Substitutions in an antibody Fv directed at an actinomycete ATP-binding protein

The target was an ATP-binding protein from Actinomycetes, possibly a single domain of it (residues unprefixed): MEVKIGVTDSSRELVISSAQTPDEVEKLVTTALSQGSDQPGLLSLTDEKGRRFLVQTAKIAYVEIGIADSRRVGFGIGSDAATGAS

The starting Fv had heavy (H:) and light (L:) chains, each numbered sequentially: VH: QVQLVQSGGGVVQPRRSLRLSCAASGFTFSDYLMHWVRQAPGKGLEWVAVIWLGNDGKYYADSVKGRFTVSRDNSKNTLYLQMNSLRAEDTSVYYCARDDQELENNVVVDSRIGTWGQGTLVTVSS VL: QPVLTQPPSASGSPGQRVTISCSGSSSNDIIDVVNWYQQLPGTAPKLLIYSNNERPSGVPDRFSGSKSGTSASLAISGLQSEDEAVYYCAALDVSRGATWVFGGGTKLTVL

Computed backbone of the complex, before any changes:
Amino acid sequence: MEVKIGVTDSSRELVISSAQTPDEVEKLVTTALSQGSDQPGLLSLTDEKGRRFLVQTAKIAYVEIGIADSRRVGFGIGSDAATGAS
Amino acid sequence: QVQLVQSGGGVVQPRRSLRLSCAASGFTFSDYLMHWVRQAPGKGLEWVAVIWLGNDGKYYADSVKGRFTVSRDNSKNTLYLQMNSLRAEDTSVYYCARDDQELENNVVVDSRIGTWGQGTLVTVSS
Amino acid sequence: QPVLTQPPSASGSPGQRVTISCSGSSSNDIIDVVNWYQQLPGTAPKLLIYSNNERPSGVPDRFSGSKSGTSASLAISGLQSEDEAVYYCAALDVSRGATWVFGGGTKLTVL
């Protein structure tokens, strides 16, 4: 299934073909969002070809998970904004 | 020709500080993530730190977190490692290294530590 | 934090094929993408393989990488005396803020 990431200061949306389920990807995203007490948060996703993509959570505007059951997760503001910033 | 030339090593007492430098040439320094990796005498490699562009995005191994600070001065093409509260187990050859993947659109794809400096020995001895 | 396990040593005669394994302590994502490094005596490490099976420019095709399930392997065919070195696998640990982890290294002896 497809994951789309809006990256700040980028003219293009990052599109990743993930072999994981939407729930698995959402867990990765929310885990990355909860980082930052010691070090900046970092989202890591691997595509079906084995390429590893790294994006700092501070540079993520939104994550869109799947086409058939799209979910959108916003970043960069407190926990109240995580579901509504996109 | 990509070059990473290191300096700043030496013998230092425990609990003291030392700053390592890594001067870069032959590439656009500000477009690349930079790493520090160390190797204790007769031992394996241990990753120490990475810094993203512009001194934002600093990540550390647990063994050095809170004691070491990575930084960069893009105007001088120089990477630094500030090592505070040094311990005997910090004794190692320290390598600076470039992540050979150029950062594009704030995304790193297949990060890889590919180009290494010559190494600088730091000995922490009482 | 995951541990990458390699055999401490390996050996082969010139012309033979040798494989070096690398496995994680868990079935997490850290084993999905593996890099391999060669360190000749007294020198800095050199990248041999990235992204499991990709060779940088200048690395001979007798070096190859593969991944099967939670394990990765480096294969060296047509073994030569200059291949005597320590070989490290490495992978990214994303569970604690994207730190790299190296295996303990495999000392390859050419007989």

All structures and changes in binding were computational predictions, not measurements.

The first mutant combined L:Val33Gln, L:Pro56Ala and L:Thr99Glu. L:Val33, in CDR-L1, lay against target Thr46 and Arg52, while the other two residues had no lasting contact. Predicted affinity rose, and this mutant became the parent for further substitutions. L:Gln33 hydrogen-bonded to the Gly50 backbone, and H:Tyr59 to that of Gly41. These bonds may have helped, although no single substitution could be credited.

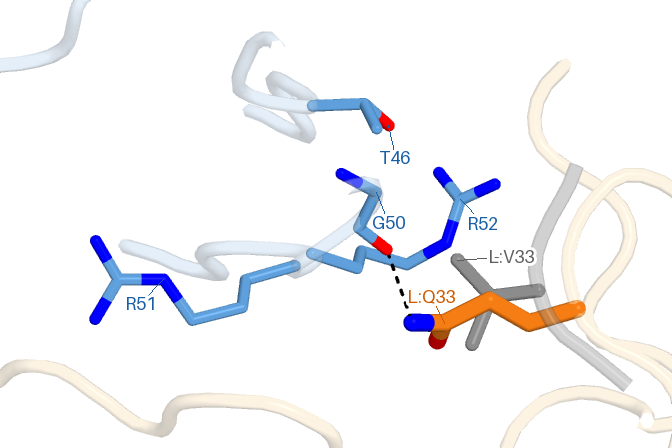
L:Val33Gln beside Thr46, Gly50 and Arg52, with the old side chain gray, the new one orange and target residues blue. Here and below, any dashes link polar atoms that lie close in one sampled model; the text goes by what most predictions agree on, which may be fewer bonds.

H:Tyr59Trp replaced a CDR-H2 tyrosine that rested on Gln39, Pro40 and Leu42 and bonded to Gly41. Predicted binding was about the same, and the parent was kept. Tryptophan retained the packing, reached Gln56 and bonded to the Pro40 backbone instead, suggesting that either aromatic ring suited this surface.

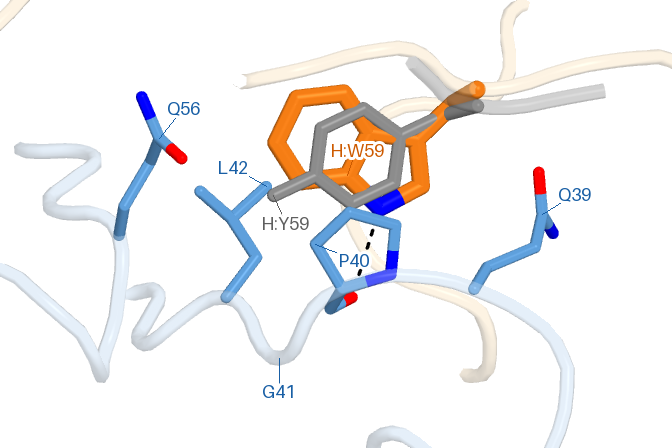
H:Tyr59Trp with target Gln39, Pro40, Gly41, Leu42 and Gln56.

H:Asn105Asp, H:Asn106Leu and L:Trp100Ile were made together. In CDR-H3, H:Asn105 grazed Val7 and Ser10, and H:Asn106 bonded to the Thr8 backbone and lay against Lys59; L:Trp100 had no stable contact. Predicted affinity fell sharply. H:Asp105 formed a salt bridge with Arg12, but H:Leu106, whose side chain cannot hydrogen-bond, only brushed Leu54. H:Val108 lost its backbone bond to Leu54 and H:Val109 its contact with Phe53, so the loop had probably loosened from the target strand.

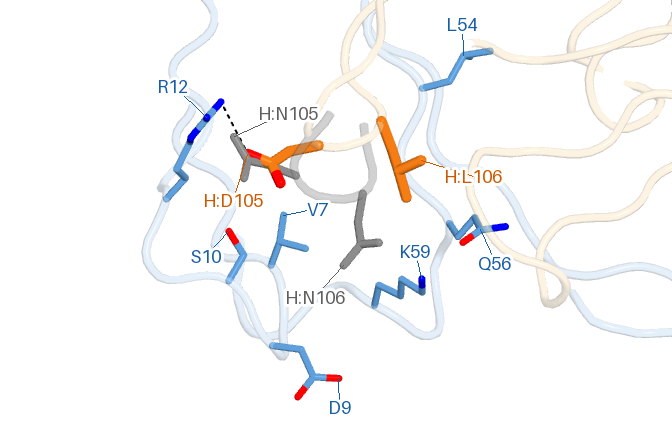
H:Asn106Leu and H:Asn105Asp with target Ser10, Arg12, Leu54 and Lys59.

The next mutant carried H:Tyr59Trp, H:Asp110Lys and L:Leu92Tyr. H:Tyr59 sat at the Gln39 loop, H:Asp110 touched Arg51 and held the Arg52 backbone through both main chain and side chain, and L:Leu92 contacted Leu54. The combination was computed to be strongly unfavorable. L:Tyr92 extended to Ser44 and Arg52, but H:Lys110 lacked the side-chain bond, and H:Asn106 released Thr8. As the tryptophan had been tolerated alone, likelier causes were a positive charge beside two target arginines or the bulk of L:Tyr92.

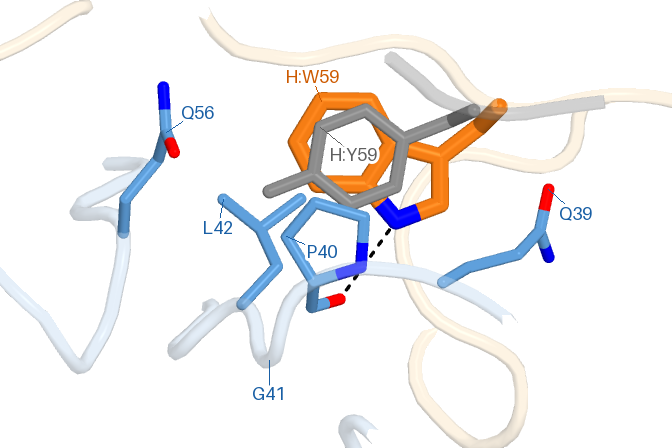
H:Tyr59Trp against target residues Gln39 to Leu42 and Gln56.

H:Lys58Asn, H:Asn105Phe and L:Arg96Glu altered residues with only glancing contacts, respectively to Gln39 and Pro40, to Val7 and Ser10, and to Gln35. Predicted affinity hardly moved, and the set was not retained. H:Phe105 settled against Ser10 and Arg12, and L:Val94 against Arg52, while L:Asp32 lost a hydrogen bond to Thr46. The gains and the loss may have offset each other.

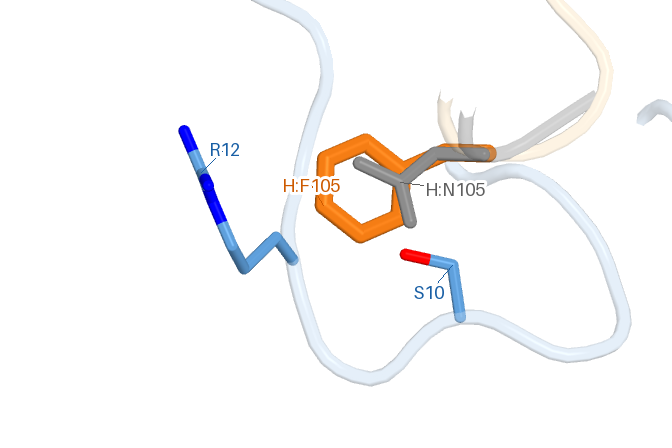
H:Asn105Phe with target Ser10 and Arg12.

H:Val107Gln and H:Val108Tyr were combined with L:Val94Phe. H:Val107 occupied a hydrophobic patch formed by Leu14, Phe53 and Val55, H:Val108 paired with the Leu54 backbone, and L:Val94 skimmed Ser44 and Arg52. Predicted binding was much weaker. L:Phe94 made fuller contact with both its neighbors, but H:Gln107 scarcely reached Leu14, H:Tyr108 lost steady contact, and the H:Asn106 bond to Thr8 disappeared. A polar amide on a nonpolar patch, a large ring next to it, or both plausibly displaced CDR-H3.

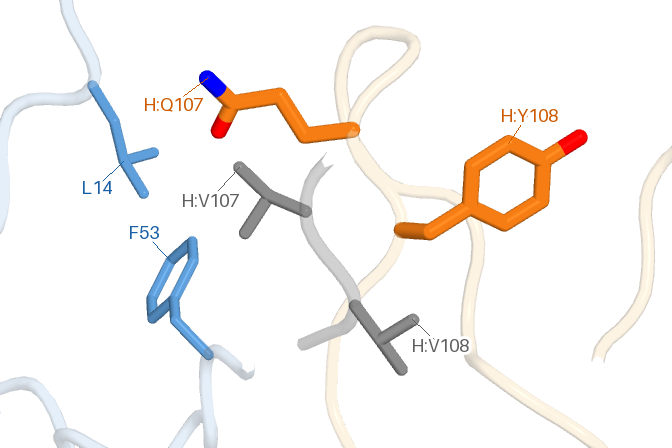
H:Val107Gln and H:Val108Tyr with target Leu14 and Phe53, the old binder superimposed on the new pose.

H:Asn105Asp was then tested alone, where asparagine lightly touched Val7 and Ser10. It was computed to be roughly neutral, and the parent stood. The salt bridge to Arg12 formed again, while H:Tyr59 lost its bond to Gly41. The earlier large loss with this aspartate therefore more likely involved H:Asn106Leu or L:Trp100Ile.

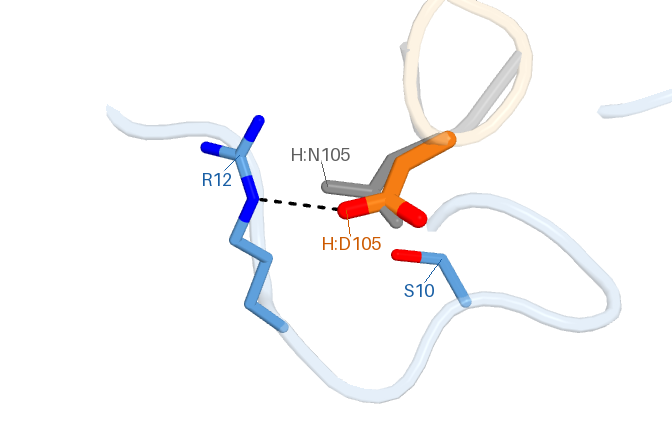
H:Asn105Asp with target Ser10 and Arg12.

Another mutant joined H:Tyr59Ile, H:Asn105Thr and L:Val94Tyr. H:Tyr59 engaged the stretch from Gln39 to Leu42, whereas H:Asn105 and L:Val94 met the target only marginally. Predicted affinity fell. L:Tyr94 lay across Ser44, Arg52 and Leu54 and bonded to Arg52, but H:Ile59 gave up Pro40 and Gly41, and L:Asp32 no longer bonded to Thr46. The missing ring and hydroxyl of H:Tyr59 offered one explanation.

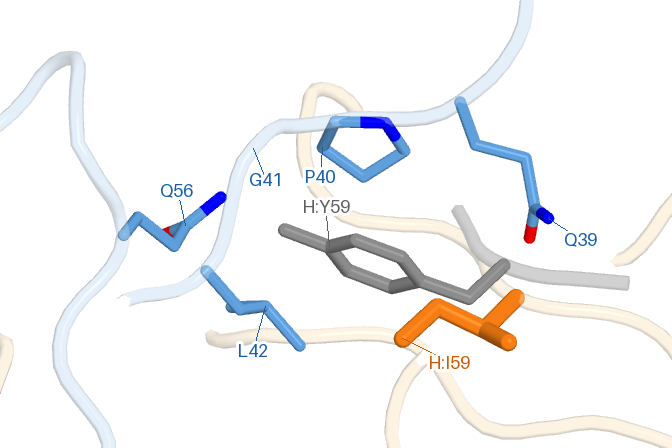
H:Tyr59Ile with target Gln39, Pro40, Gly41 and Leu42.

H:Asp56Tyr, H:Tyr59Lys and L:Val94Ala followed. H:Asp56 had brushed Gln56 and Lys59, and L:Val94 had brushed Ser44 and Arg52; only H:Tyr59 was closely packed. Predicted binding was far weaker, and the Fv could not be placed reliably on the target. No contacts were available to explain the loss, though a flexible, charged lysine seemed a poor substitute for the ring.

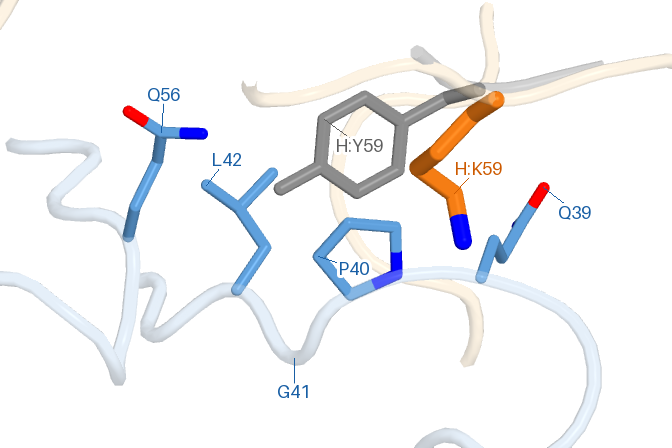
H:Tyr59Lys, overlaid on the parent's pose, with target Gln39, Pro40 and Leu42.

H:Asn105Thr was next made singly, replacing the asparagine at the fringe of Val7 and Ser10. The substitution was computed to be favorable and was carried forward. Threonine itself only grazed Val7, Ser10, Arg12 and Leu14. Elsewhere, salt bridges linked H:Asp56 to Lys59 and H:Glu104 to Arg51, and H:Val108 closed against Leu54, although the bonds to Gly41 and Thr8 were lost. The branched side chain may have acted indirectly, through the shape of the loop. Its benefit also pointed to H:Tyr59Ile or L:Val94Tyr as the source of the loss when the three were combined.

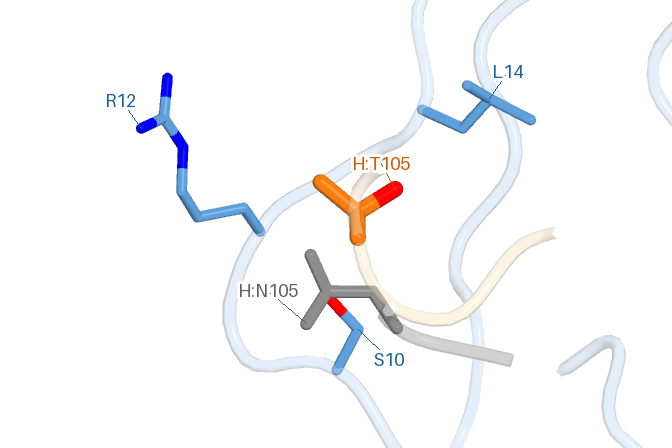
H:Asn105Thr with target Ser10, Arg12 and Leu14.

On this parent, the reversion L:Gln33Val was combined with L:Val94Pro and L:Ser95Leu. L:Gln33 bonded to Gly50 and touched Arg52; in CDR-L3, L:Val94 had faint contact with Ser44 and Arg52, and L:Ser95 with Gln35. Predicted binding was stronger, making this mutant the parent. L:Val33 fitted against Thr46, Gly50 and Arg52, while L:Leu95 reached the target helix, resting on Leu28 and bonding through its backbone to Gln35. H:Tyr59 bonded to Gln56 and H:Asn106 regained Thr8, but the recently formed salt bridges disappeared. Added nonpolar contact may have accounted for the gain.

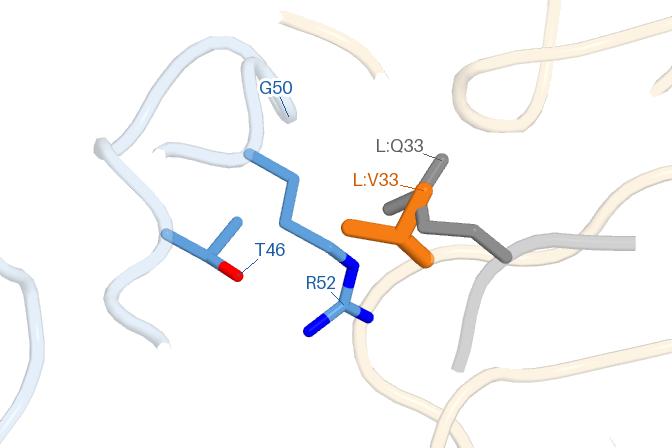
L:Gln33Val with target Thr46, Gly50 and Arg52.

H:Asp56Arg, H:Gly57Leu and L:Gly97Lys each introduced a larger side chain. The two heavy-chain residues had just reached Pro40 and Gln56, and L:Gly97 had skimmed Leu42, Ser44 and Leu54. Predicted affinity fell steeply. H:Leu57 pressed on Pro40 and Gln56, and L:Lys97 on Leu42, yet the bonds from H:Tyr59 to Gln56 and from L:Leu95 to Gln35 broke. One or both glycines may have allowed a close approach or backbone shape that larger residues could not.

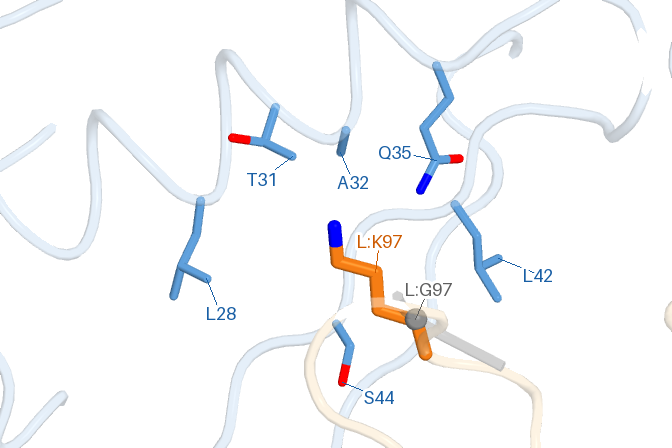
L:Gly97Lys with target Leu28, Gln35, Leu42 and Ser44.

H:Val108Trp was tested with L:Pro94Leu and L:Leu95Arg. H:Val108 held Leu54, L:Pro94 lightly met Leu28, Ser44 and Arg52, and L:Leu95 engaged the helix. This set was computed to be highly unfavorable. H:Trp108 kept both its backbone bond and its packing with Leu54, though neighboring H:Val107 lost Val7. L:Arg95 had no persistent contact, suggesting that a charged residue suited Leu28 poorly, but the bulky tryptophan could also have contributed.

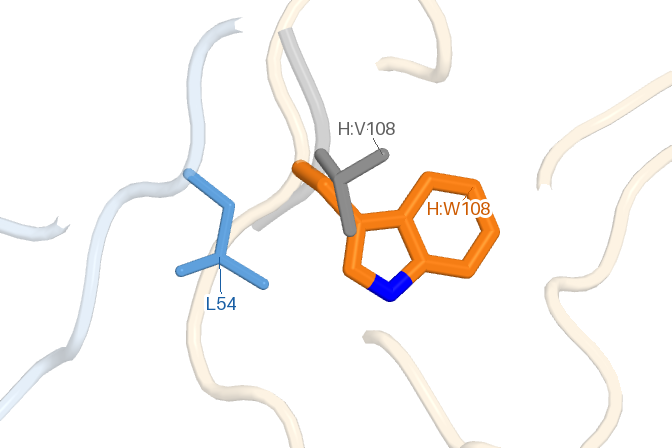
H:Val108Trp with target Leu54.

H:Trp52Tyr, H:Tyr59Asn and H:Val109Asp were introduced together. H:Trp52 covered Leu42, Leu54 and Gln56, H:Tyr59 lay along the Gln39 loop with bonds to Pro40 and Gln56, and H:Val109 contacted Phe53. Predicted binding weakened greatly, and no dependable model of the complex emerged. Reduced nonpolar cover over Leu42, Phe53 and Leu54 was a plausible cause that could not be checked against contacts.

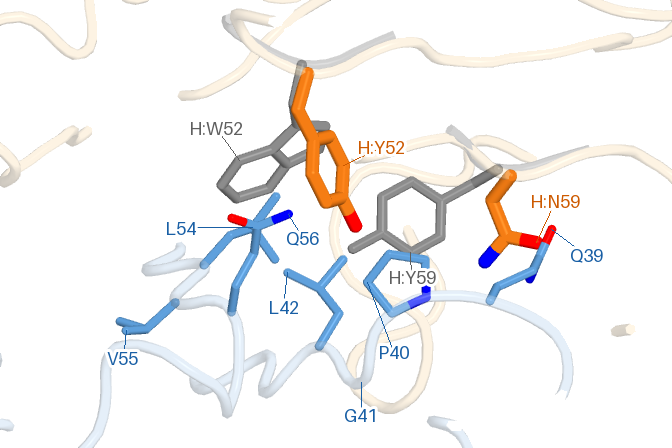
H:Trp52Tyr and H:Tyr59Asn, overlaid on the parent's pose, with target Pro40, Leu42, Leu54 and Gln56.

A further mutant contained H:Tyr59Leu, L:Leu92Ser and L:Pro94Glu. H:Tyr59 spanned Gln39, Pro40, Leu42 and Gln56, L:Leu92 lay against Arg52 and Leu54, and L:Pro94 was peripheral. There was a large fall in predicted affinity. H:Leu59 kept Pro40 and Leu42 but lost Gln39 and the hydrogen bonds. L:Ser92 bonded to Arg52 without the leucine's packing, and L:Glu94 made only slight contacts, forming no salt bridge with Arg52. Thinner packing by both chains probably outweighed the new polar bond.

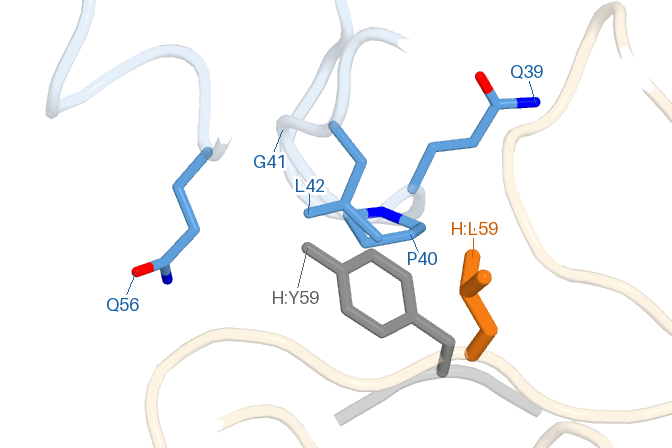
H:Tyr59Leu with target Gln39, Pro40, Leu42 and Gln56.

H:Asn106Gly was combined with H:Ile113Lys and L:Trp100Val. Of the original residues, only H:Asn106 steadily touched the target, at Thr8 and Lys59. The mutant was computed to be very unfavorable, and its placement was too uncertain for contacts to be read. Both mutants that replaced H:Asn106 also replaced L:Trp100, so loss of the amide could not be separated from possible damage to the Fv's internal packing.

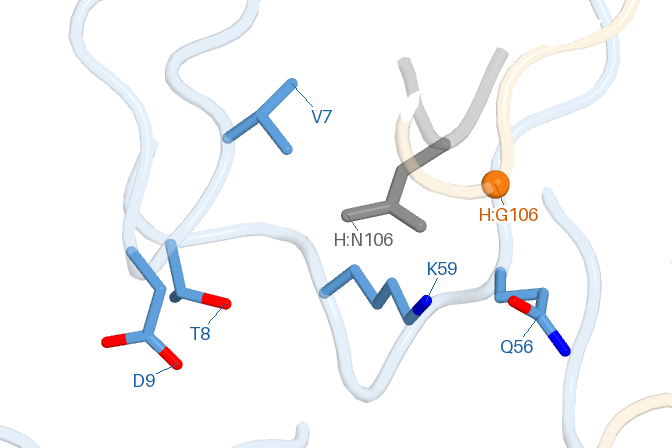
H:Asn106Gly, overlaid on the parent's pose, with target Thr8, Asp9 and Lys59.

L:Pro94Val restored the starting residue where proline grazed Leu28, Ser44 and Arg52. Predicted binding was essentially unchanged, and the parent was retained. Valine touched Leu28 and Ser44 just as lightly. The gain that had accompanied the proline thus more likely came from L:Ser95Leu, L:Gln33Val or both.

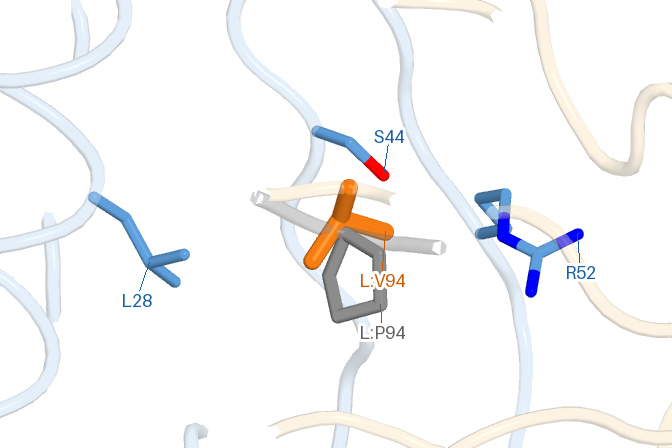
L:Pro94Val with target Leu28, Ser44 and Arg52.

The best design differed from the start by H:Asn105Thr, L:Pro56Ala, L:Val94Pro, L:Ser95Leu and L:Thr99Glu. Its interface was modelled with confidence, and its predicted binding was much stronger than that of the starting Fv. Its sequence was: VH: QVQLVQSGGGVVQPRRSLRLSCAASGFTFSDYLMHWVRQAPGKGLEWVAVIWLGNDGKYYADSVKGRFTVSRDNSKNTLYLQMNSLRAEDTSVYYCARDDQELETNVVVDSRIGTWGQGTLVTVSS VL: QPVLTQPPSASGSPGQRVTISCSGSSSNDIIDVVNWYQQLPGTAPKLLIYSNNERASGVPDRFSGSKSGTSASLAISGLQSEDEAVYYCAALDPLRGAEWVFGGGTKLTVL

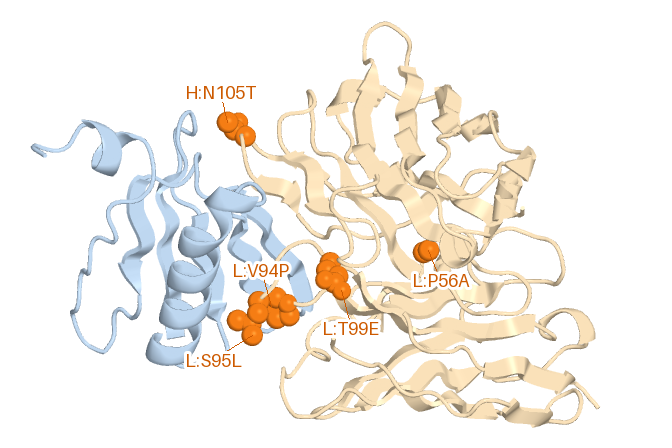
The final complex, with the target pale blue, the binder pale orange and side chains that differ from the start as orange spheres.

Overall, the predictions favored a CDR-H3 running along the target strand from Arg51 to Val55, with backbone bonds from H:Val108 and H:Asp110. Compact nonpolar side chains at H:Val107 to H:Val109 matched the hydrophobic surface, the acidic H:Asp110 suited the neighboring arginines, and the amide of H:Asn106 reached Thr8. At H:105, threonine was the only substitution computed to help on its own. Around Leu42, the predictions favored aromatic rings, with tryptophan at H:52 and tyrosine or tryptophan at H:59. In the light chain, the preferred design paired L:Asp32 with Thr46 and Arg52 and placed aliphatic residues at L:33, L:92 and L:95, the last reaching Leu28 on the helix.

The predictions disfavored mutants with polar or charged residues at these hydrophobic contacts, a nonaromatic residue at H:59, lysine at H:110, bulk at H:108, H:Gly57 or L:Gly97, or joint replacement of H:Asn106 and L:Trp100. Those substitutions were all tested in combinations, so their individual costs remained uncertain. Extra contacts at the rim, including a salt bridge to Arg12, were not sufficient to raise predicted affinity.